Scientist: The target is ComE operon protein 1 from Acidithiobacillus: MRRGKTARQGLWLGLVSLCMMAAGAWAQAAGTGCPVAVDINHADAARLRCLPGIGEKRSAAIIAFREAHGPFPGPASLAAVLGPKMAQTLRARVVVTPVSR

The starting antibody Fv, numbered sequentially along each chain, is: VH: DVQLQESGPSLVKPSQTLSLTCSVTGDSSRKPIRSWIRKFPGNRLEYMGFVFENDNVLYNPSLKSRISITRDTSKNQYYLDLNSVTTEDTATYYCANFMFDYWGQGTLVTVSA VL: DIVLTQSPATLSVTPGNSVSLSCRASQSSNNGRHWYQQKSHESPRLLIKYTSQLASGIPSRFSGSGSGTDFTLSINSVETEDFGMYFCQQEGDDGYTFGGGTKLEIK

Colleague: All structures and binding outcomes here are predictions, with no measurements behind them.

Scientist: The first trial is HC Glu53→Thr/HC Leu58→Met/LC Asn30→Tyr. What happens?

Colleague: In CDR-H2, HC Glu53 hydrogen-bonds to target His69 and HC Leu58 rests on target Ala76 and Ala79; LC Asn30 grazes target Val95. Predicted affinity decreases. No reliable pose emerges, leaving the cause unclear.

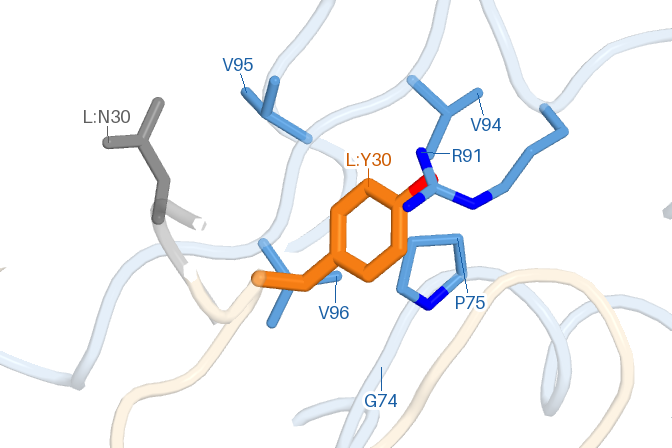
LC Asn30→Tyr is overlaid on the parent's pose, old side chain gray and new orange, with target residues including Val95 and Val96 blue. In every panel, a dashed line is a polar contact in that particular model; some don't hold up in repeat predictions, and the text doesn't count them.

Scientist: And HC Phe52→Tyr/HC Met99→Ile/LC Glu91→Arg?

Colleague: HC Phe52 covers target Ala79 and Ala80, HC Met99 meets target Pro73, and LC Glu91 hydrogen-bonds to the target backbone at Gly74, Ala76 and Ser77. The variant scores below the parent. Its placement is uncertain, but arginine probably suits this helix start poorly, since exposed backbone amides favor acceptors.

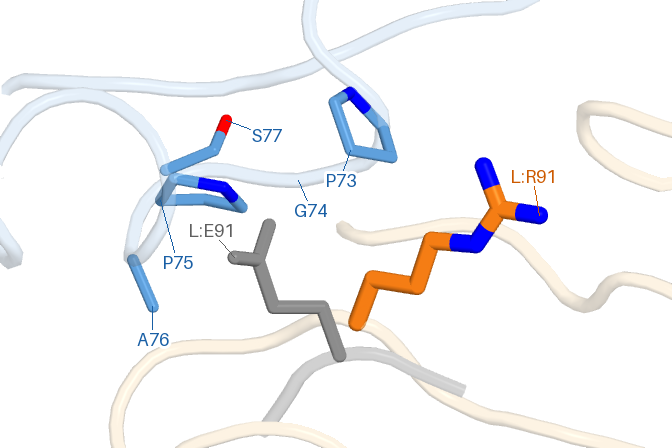
LC Glu91→Arg is shown with target Pro73 through Ser77.

Scientist: What about HC Ile33→Asp/HC Leu58→Met/HC Phe98→Asp?

Colleague: HC Ile33 in CDR-H1 and HC Phe98 in CDR-H3 both touch target Phe65, the latter also Pro73 and Ser77; HC Leu58 covers its alanines. Predicted binding is far weaker. There is no dependable pose, though burying carboxylates against a nonpolar patch is plausibly costly.

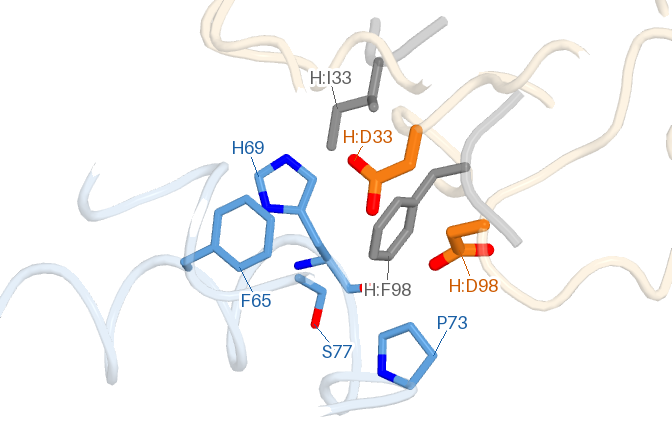
HC Ile33→Asp/HC Phe98→Asp appears with target Phe65, His69, Pro73 and Ser77.

Scientist: Next is LC Gly32→Pro/LC Glu91→Asp/LC Asp93→Arg.

Colleague: LC Gly32 in CDR-L1 has no stable contact. In CDR-L3, LC Glu91 holds the helix start and LC Asp93 forms a salt bridge with target Arg91. Predicted affinity increases, making this the parent. LC Pro32 reaches target Val96, while LC Asp91 keeps the bond to target Ala76. The salt bridge and several hydrogen bonds disappear, so proline's packing and rigidity may compensate, though no mutation is isolated.

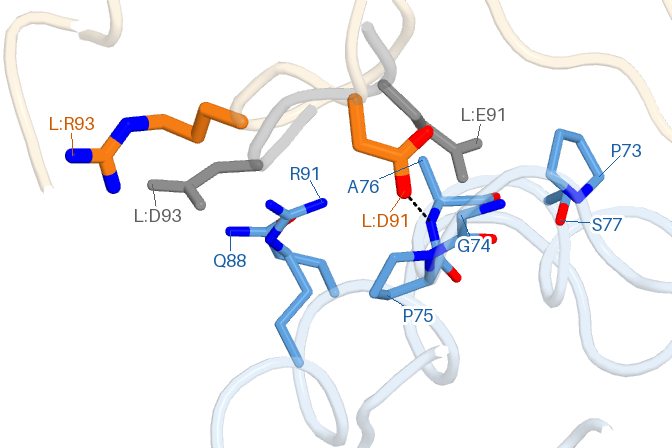
LC Glu91→Asp/LC Asp93→Arg is drawn with target Ala76, Gln88 and Arg91.

Scientist: How does HC Val57→Thr/LC Asn31→Val/LC Gly92→Ser fare?

Colleague: HC Val57 brushes target Pro84, LC Asn31 lies against target Pro75, and the LC Gly92 backbone bonds to target Arg91. This outperforms the parent in silico and replaces it. Those contacts persist, LC Tyr50 gains target Thr97, and the LC Asp91 backbone also bonds to target Arg91. The loops may simply settle better.

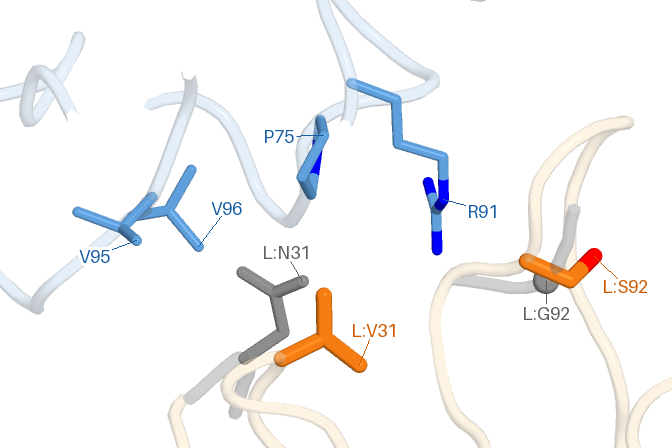
LC Asn31→Val/LC Gly92→Ser is shown with target Pro75 and Arg91.

Scientist: And HC Phe52→Ile/HC Met99→Tyr/LC Tyr50→Ile?

Colleague: The HC residues touch target Ala79, Ala80 and Pro73. LC Tyr50 in CDR-L2 bonds to the target Phe72 backbone and spans Pro73 and Val96 through Pro98. Predicted affinity decreases sharply. HC Tyr99 gains hydrogen bonds to the target backbone, but both isoleucines cover less, and HC Glu53 releases target His69. Lost aromatic packing probably outweighs the gain.

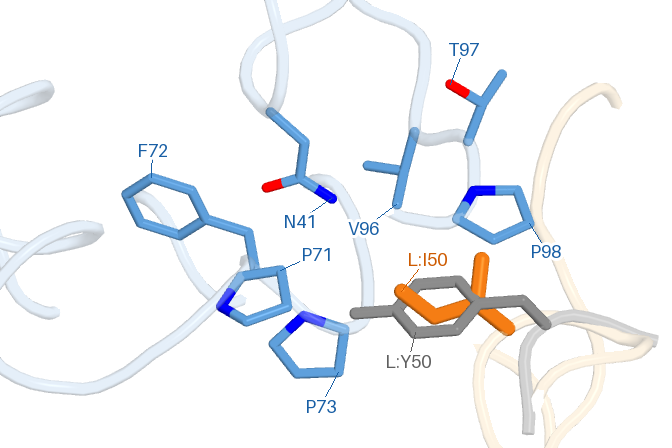
LC Tyr50→Ile appears with target Phe72, Pro73 and Val96 through Pro98.

Scientist: What comes of HC Met99→Phe/LC Asp91→Asn/LC Arg93→Leu?

Colleague: HC Met99 contacts target Pro73, LC Asp91 now forms a salt bridge with target Arg91, and LC Arg93 leans on target Gln88. This scores far below the parent. LC Asn91 lacks the bridge, and LC Ser92 loses its bond. LC Asp94 pairs with target Arg91 instead and LC Leu93 adds packing, apparently without making up the loss.

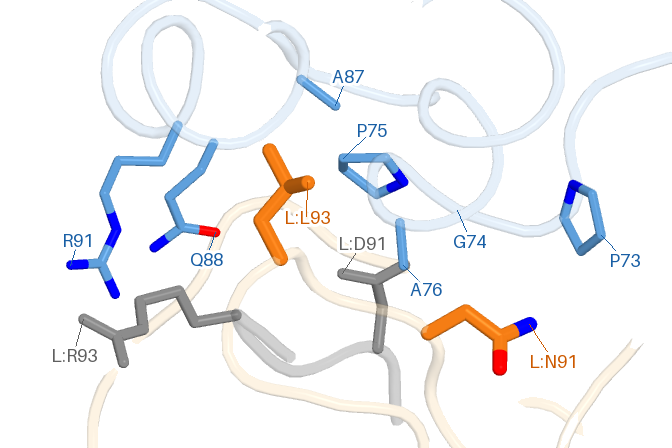
LC Asp91→Asn/LC Arg93→Leu is drawn with target Pro75, Ala76, Gln88 and Arg91.

Scientist: Then LC Asp91→Glu/LC Ser92→Gly/LC Arg93→Ser?

Colleague: This stretch engages the target's helix start, Arg91 and Gln88. The variant is expected to be a weaker binder. LC Glu91 bonds to target Ala76 and Ser77 but leaves Arg91, as does LC Gly92. The new hydrogen bond from LC Ser93 to that arginine may be a poor substitute.

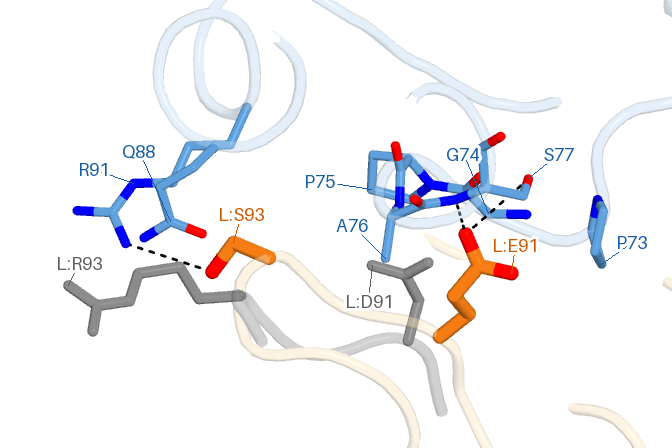
LC Asp91→Glu/LC Arg93→Ser is shown with target Ala76, Ser77 and Arg91.

Scientist: What about HC Phe98→Ile/LC Pro32→Val/LC Gln53→Glu?

Colleague: HC Phe98 sits against target Phe65, Pro73 and Ser77, LC Pro32 meets target Val96, and LC Gln53 skims target Pro98 and Val99. It underperforms in silico. LC Val32 reaches further, but HC Ile98 hardly meets its neighbors, suggesting that site needs the ring's bulk.

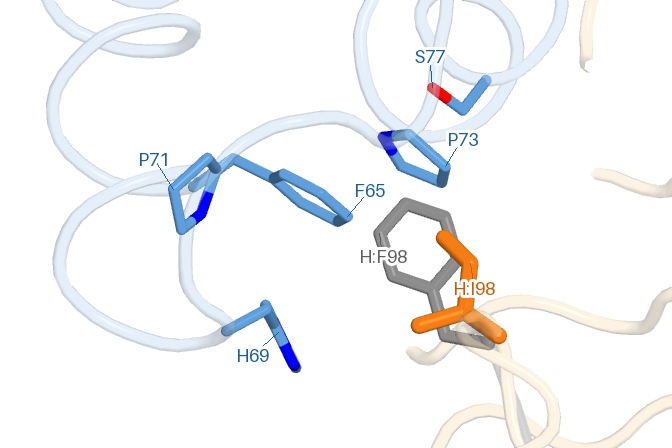
HC Phe98→Ile appears with target Phe65, Pro73 and Ser77.

Scientist: And HC Phe52→Ile/HC Leu58→Ala/LC Arg93→Tyr?

Colleague: The CDR-H2 pair covers target Ala76, Ala79 and Ala80; LC Arg93 touches target Gln88. Predicted binding is much weaker. LC Tyr93 keeps that contact, but the pair largely lets go, the pose shifts, and LC Asp91 and LC Ser92 lose target Arg91. Small target alanines probably need large partners.

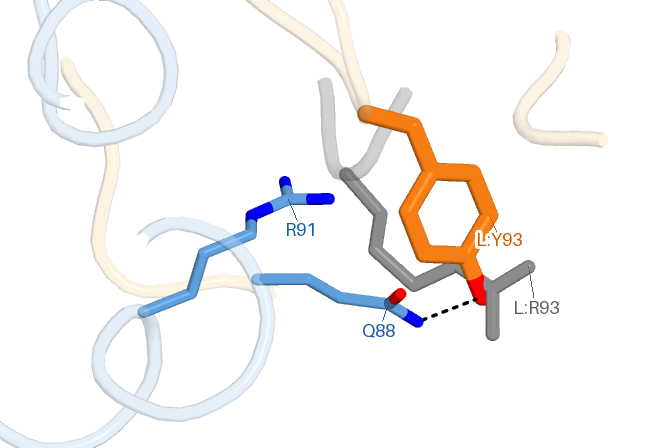
LC Arg93→Tyr is drawn with target Gln88 and Arg91.

Scientist: Next is HC Met99→Tyr/LC His34→Leu/LC Tyr50→Trp.

Colleague: All three touch target Pro73; LC His34 bonds to its backbone, and LC Tyr50 to that of target Phe72. This scores above the parent and is carried forward. Both bonds vanish, but HC Tyr99 bonds to the target backbone at His69, Gly70 and Pro71, while LC Trp50 spreads across target Pro71, Pro73 and Val96 through Pro98. HC Tyr99 also featured in the sixth trial, so any benefit may depend on keeping the other aromatics.

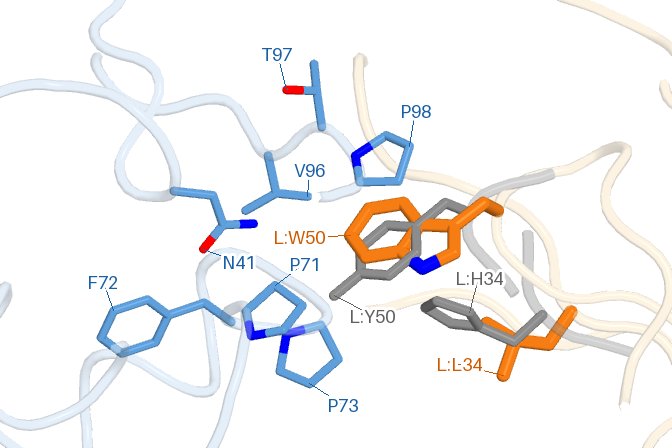
LC His34→Leu/LC Tyr50→Trp is shown with target Pro71 through Pro73 and Val96 through Pro98.

Scientist: How about HC Phe52→Val/HC Thr57→Ser/LC Ser92→Val?

Colleague: HC Phe52 covers its alanines, HC Thr57 grazes target Pro84, and LC Ser92 bonds to target Arg91. Predicted affinity decreases. HC Val52 misses target Ala79, HC Asn54 loses its bond to target Ala80, and LC Val92 trades target Arg91 for Pro75 and Ala76. Either loop could be responsible.

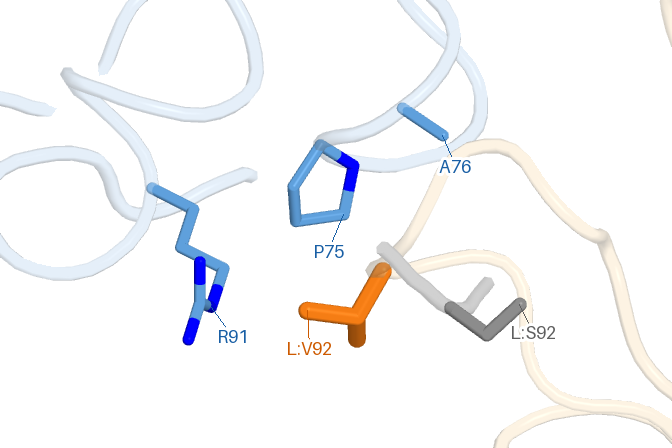
LC Ser92→Val appears with target Pro75, Ala76 and Arg91.

Scientist: And HC Arg30→Lys/HC Phe52→Met/HC Phe98→Glu?

Colleague: HC Arg30 makes no lasting contact, while the phenylalanines cover the target's alanines and Phe65 patch. This is expected to be a far weaker binder. The pose is unresolved, but the result fits a penalty for charge at HC position 98.

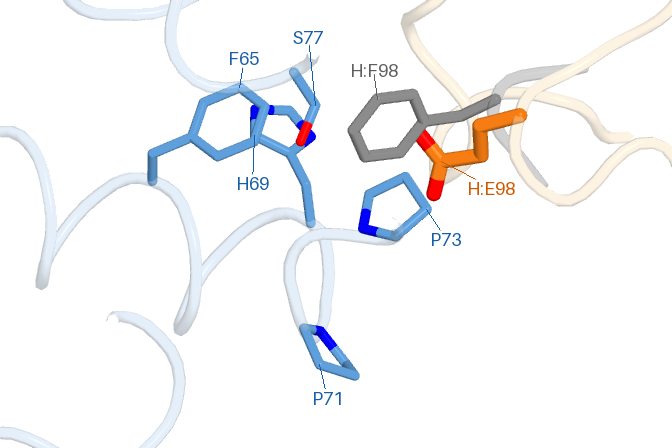
HC Phe98→Glu is drawn with target Phe65, Pro73 and Ser77.

Scientist: What happens with HC Tyr99→Met/LC Val31→Asn/LC Asp91→Glu?

Colleague: These residues hold, respectively, the target's His69 to Pro71 backbone, its Pro75, and its Ala76 and Arg91. Restoring the starting residues underperforms badly in silico. HC Met99 and LC Asn31 make only glancing contact, and LC Glu91 bonds to the helix start without bridging to target Arg91. These losses likely add up.

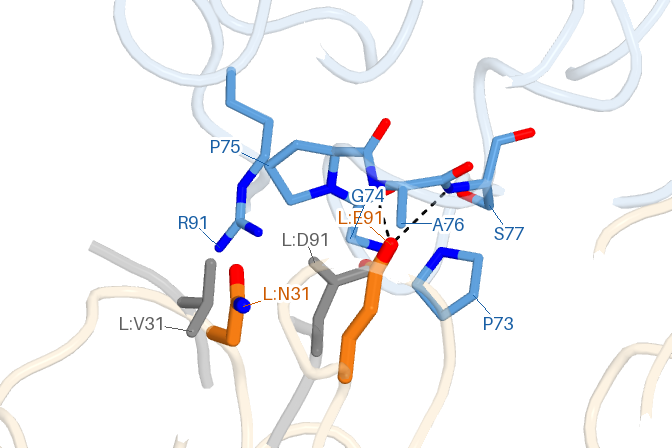
LC Val31→Asn/LC Asp91→Glu is shown with target Pro73 through Ser77 and Arg91.

Scientist: And LC Asp91→Gln/LC Ser92→Lys/LC Tyr96→Pro?

Colleague: The first two grip target Arg91, and LC Tyr96 brushes target Pro73. Predicted affinity decreases steeply. LC Gln91 touches only target Pro73, LC Lys92 scarcely engages, and LC Pro96 makes no stable contact. Added positive charge near the arginine, or a distorted loop, could explain it.

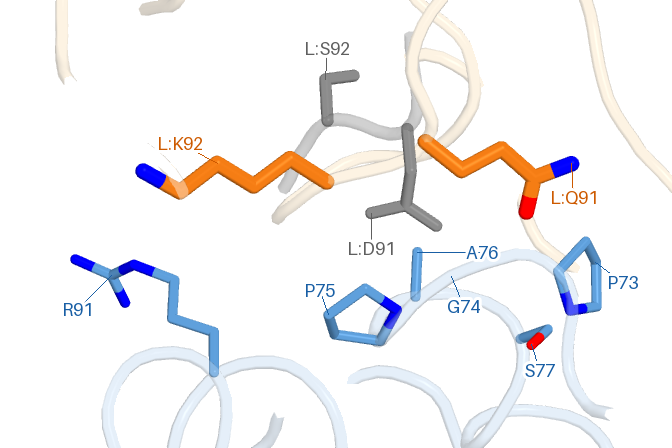
LC Asp91→Gln/LC Ser92→Lys appears with target Pro73 through Ser77 and Arg91.

Scientist: Which design is best overall?

Colleague: The one combining trials four, five and eleven, predicted to bind far more strongly than the start: VH: DVQLQESGPSLVKPSQTLSLTCSVTGDSSRKPIRSWIRKFPGNRLEYMGFVFENDNTLYNPSLKSRISITRDTSKNQYYLDLNSVTTEDTATYYCANFYFDYWGQGTLVTVSA VL: DIVLTQSPATLSVTPGNSVSLSCRASQSSNVPRLWYQQKSHESPRLLIKWTSQLASGIPSRFSGSGSGTDFTLSINSVETEDFGMYFCQQDSRDGYTFGGGTKLEIK

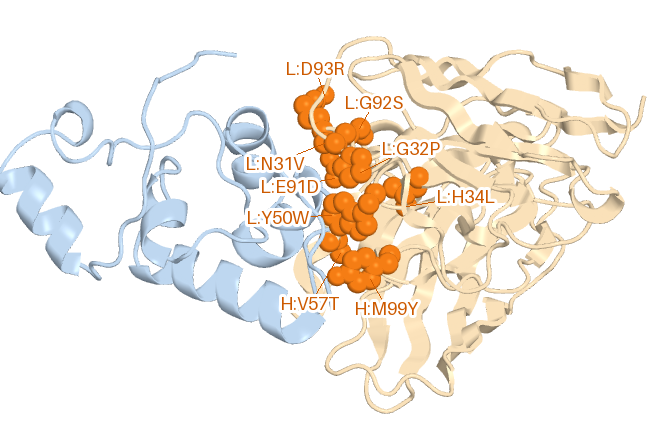
The final complex shows the target in pale blue, the binder in pale orange and mutated side chains as orange spheres.

Scientist: So what does this target want?

Colleague: Mutations came in groups, so individual preferences are inferred. The predictions favor large nonpolar side chains: HC Phe52 and HC Leu58 over the target's helical alanines, HC Ile33 and HC Phe98 against target Phe65, and LC Trp50 across its proline-rich loops, with compact LC Val31 and LC Pro32 alongside. They also favor HC Tyr99 for bonding to exposed backbone, and the short, acidic LC Asp91, beside LC Ser92, for linking target Ala76 and Arg91. They disfavor acids at HC 98, smaller aliphatic replacements for the interface aromatics, and neutralizing or lengthening LC Asp91.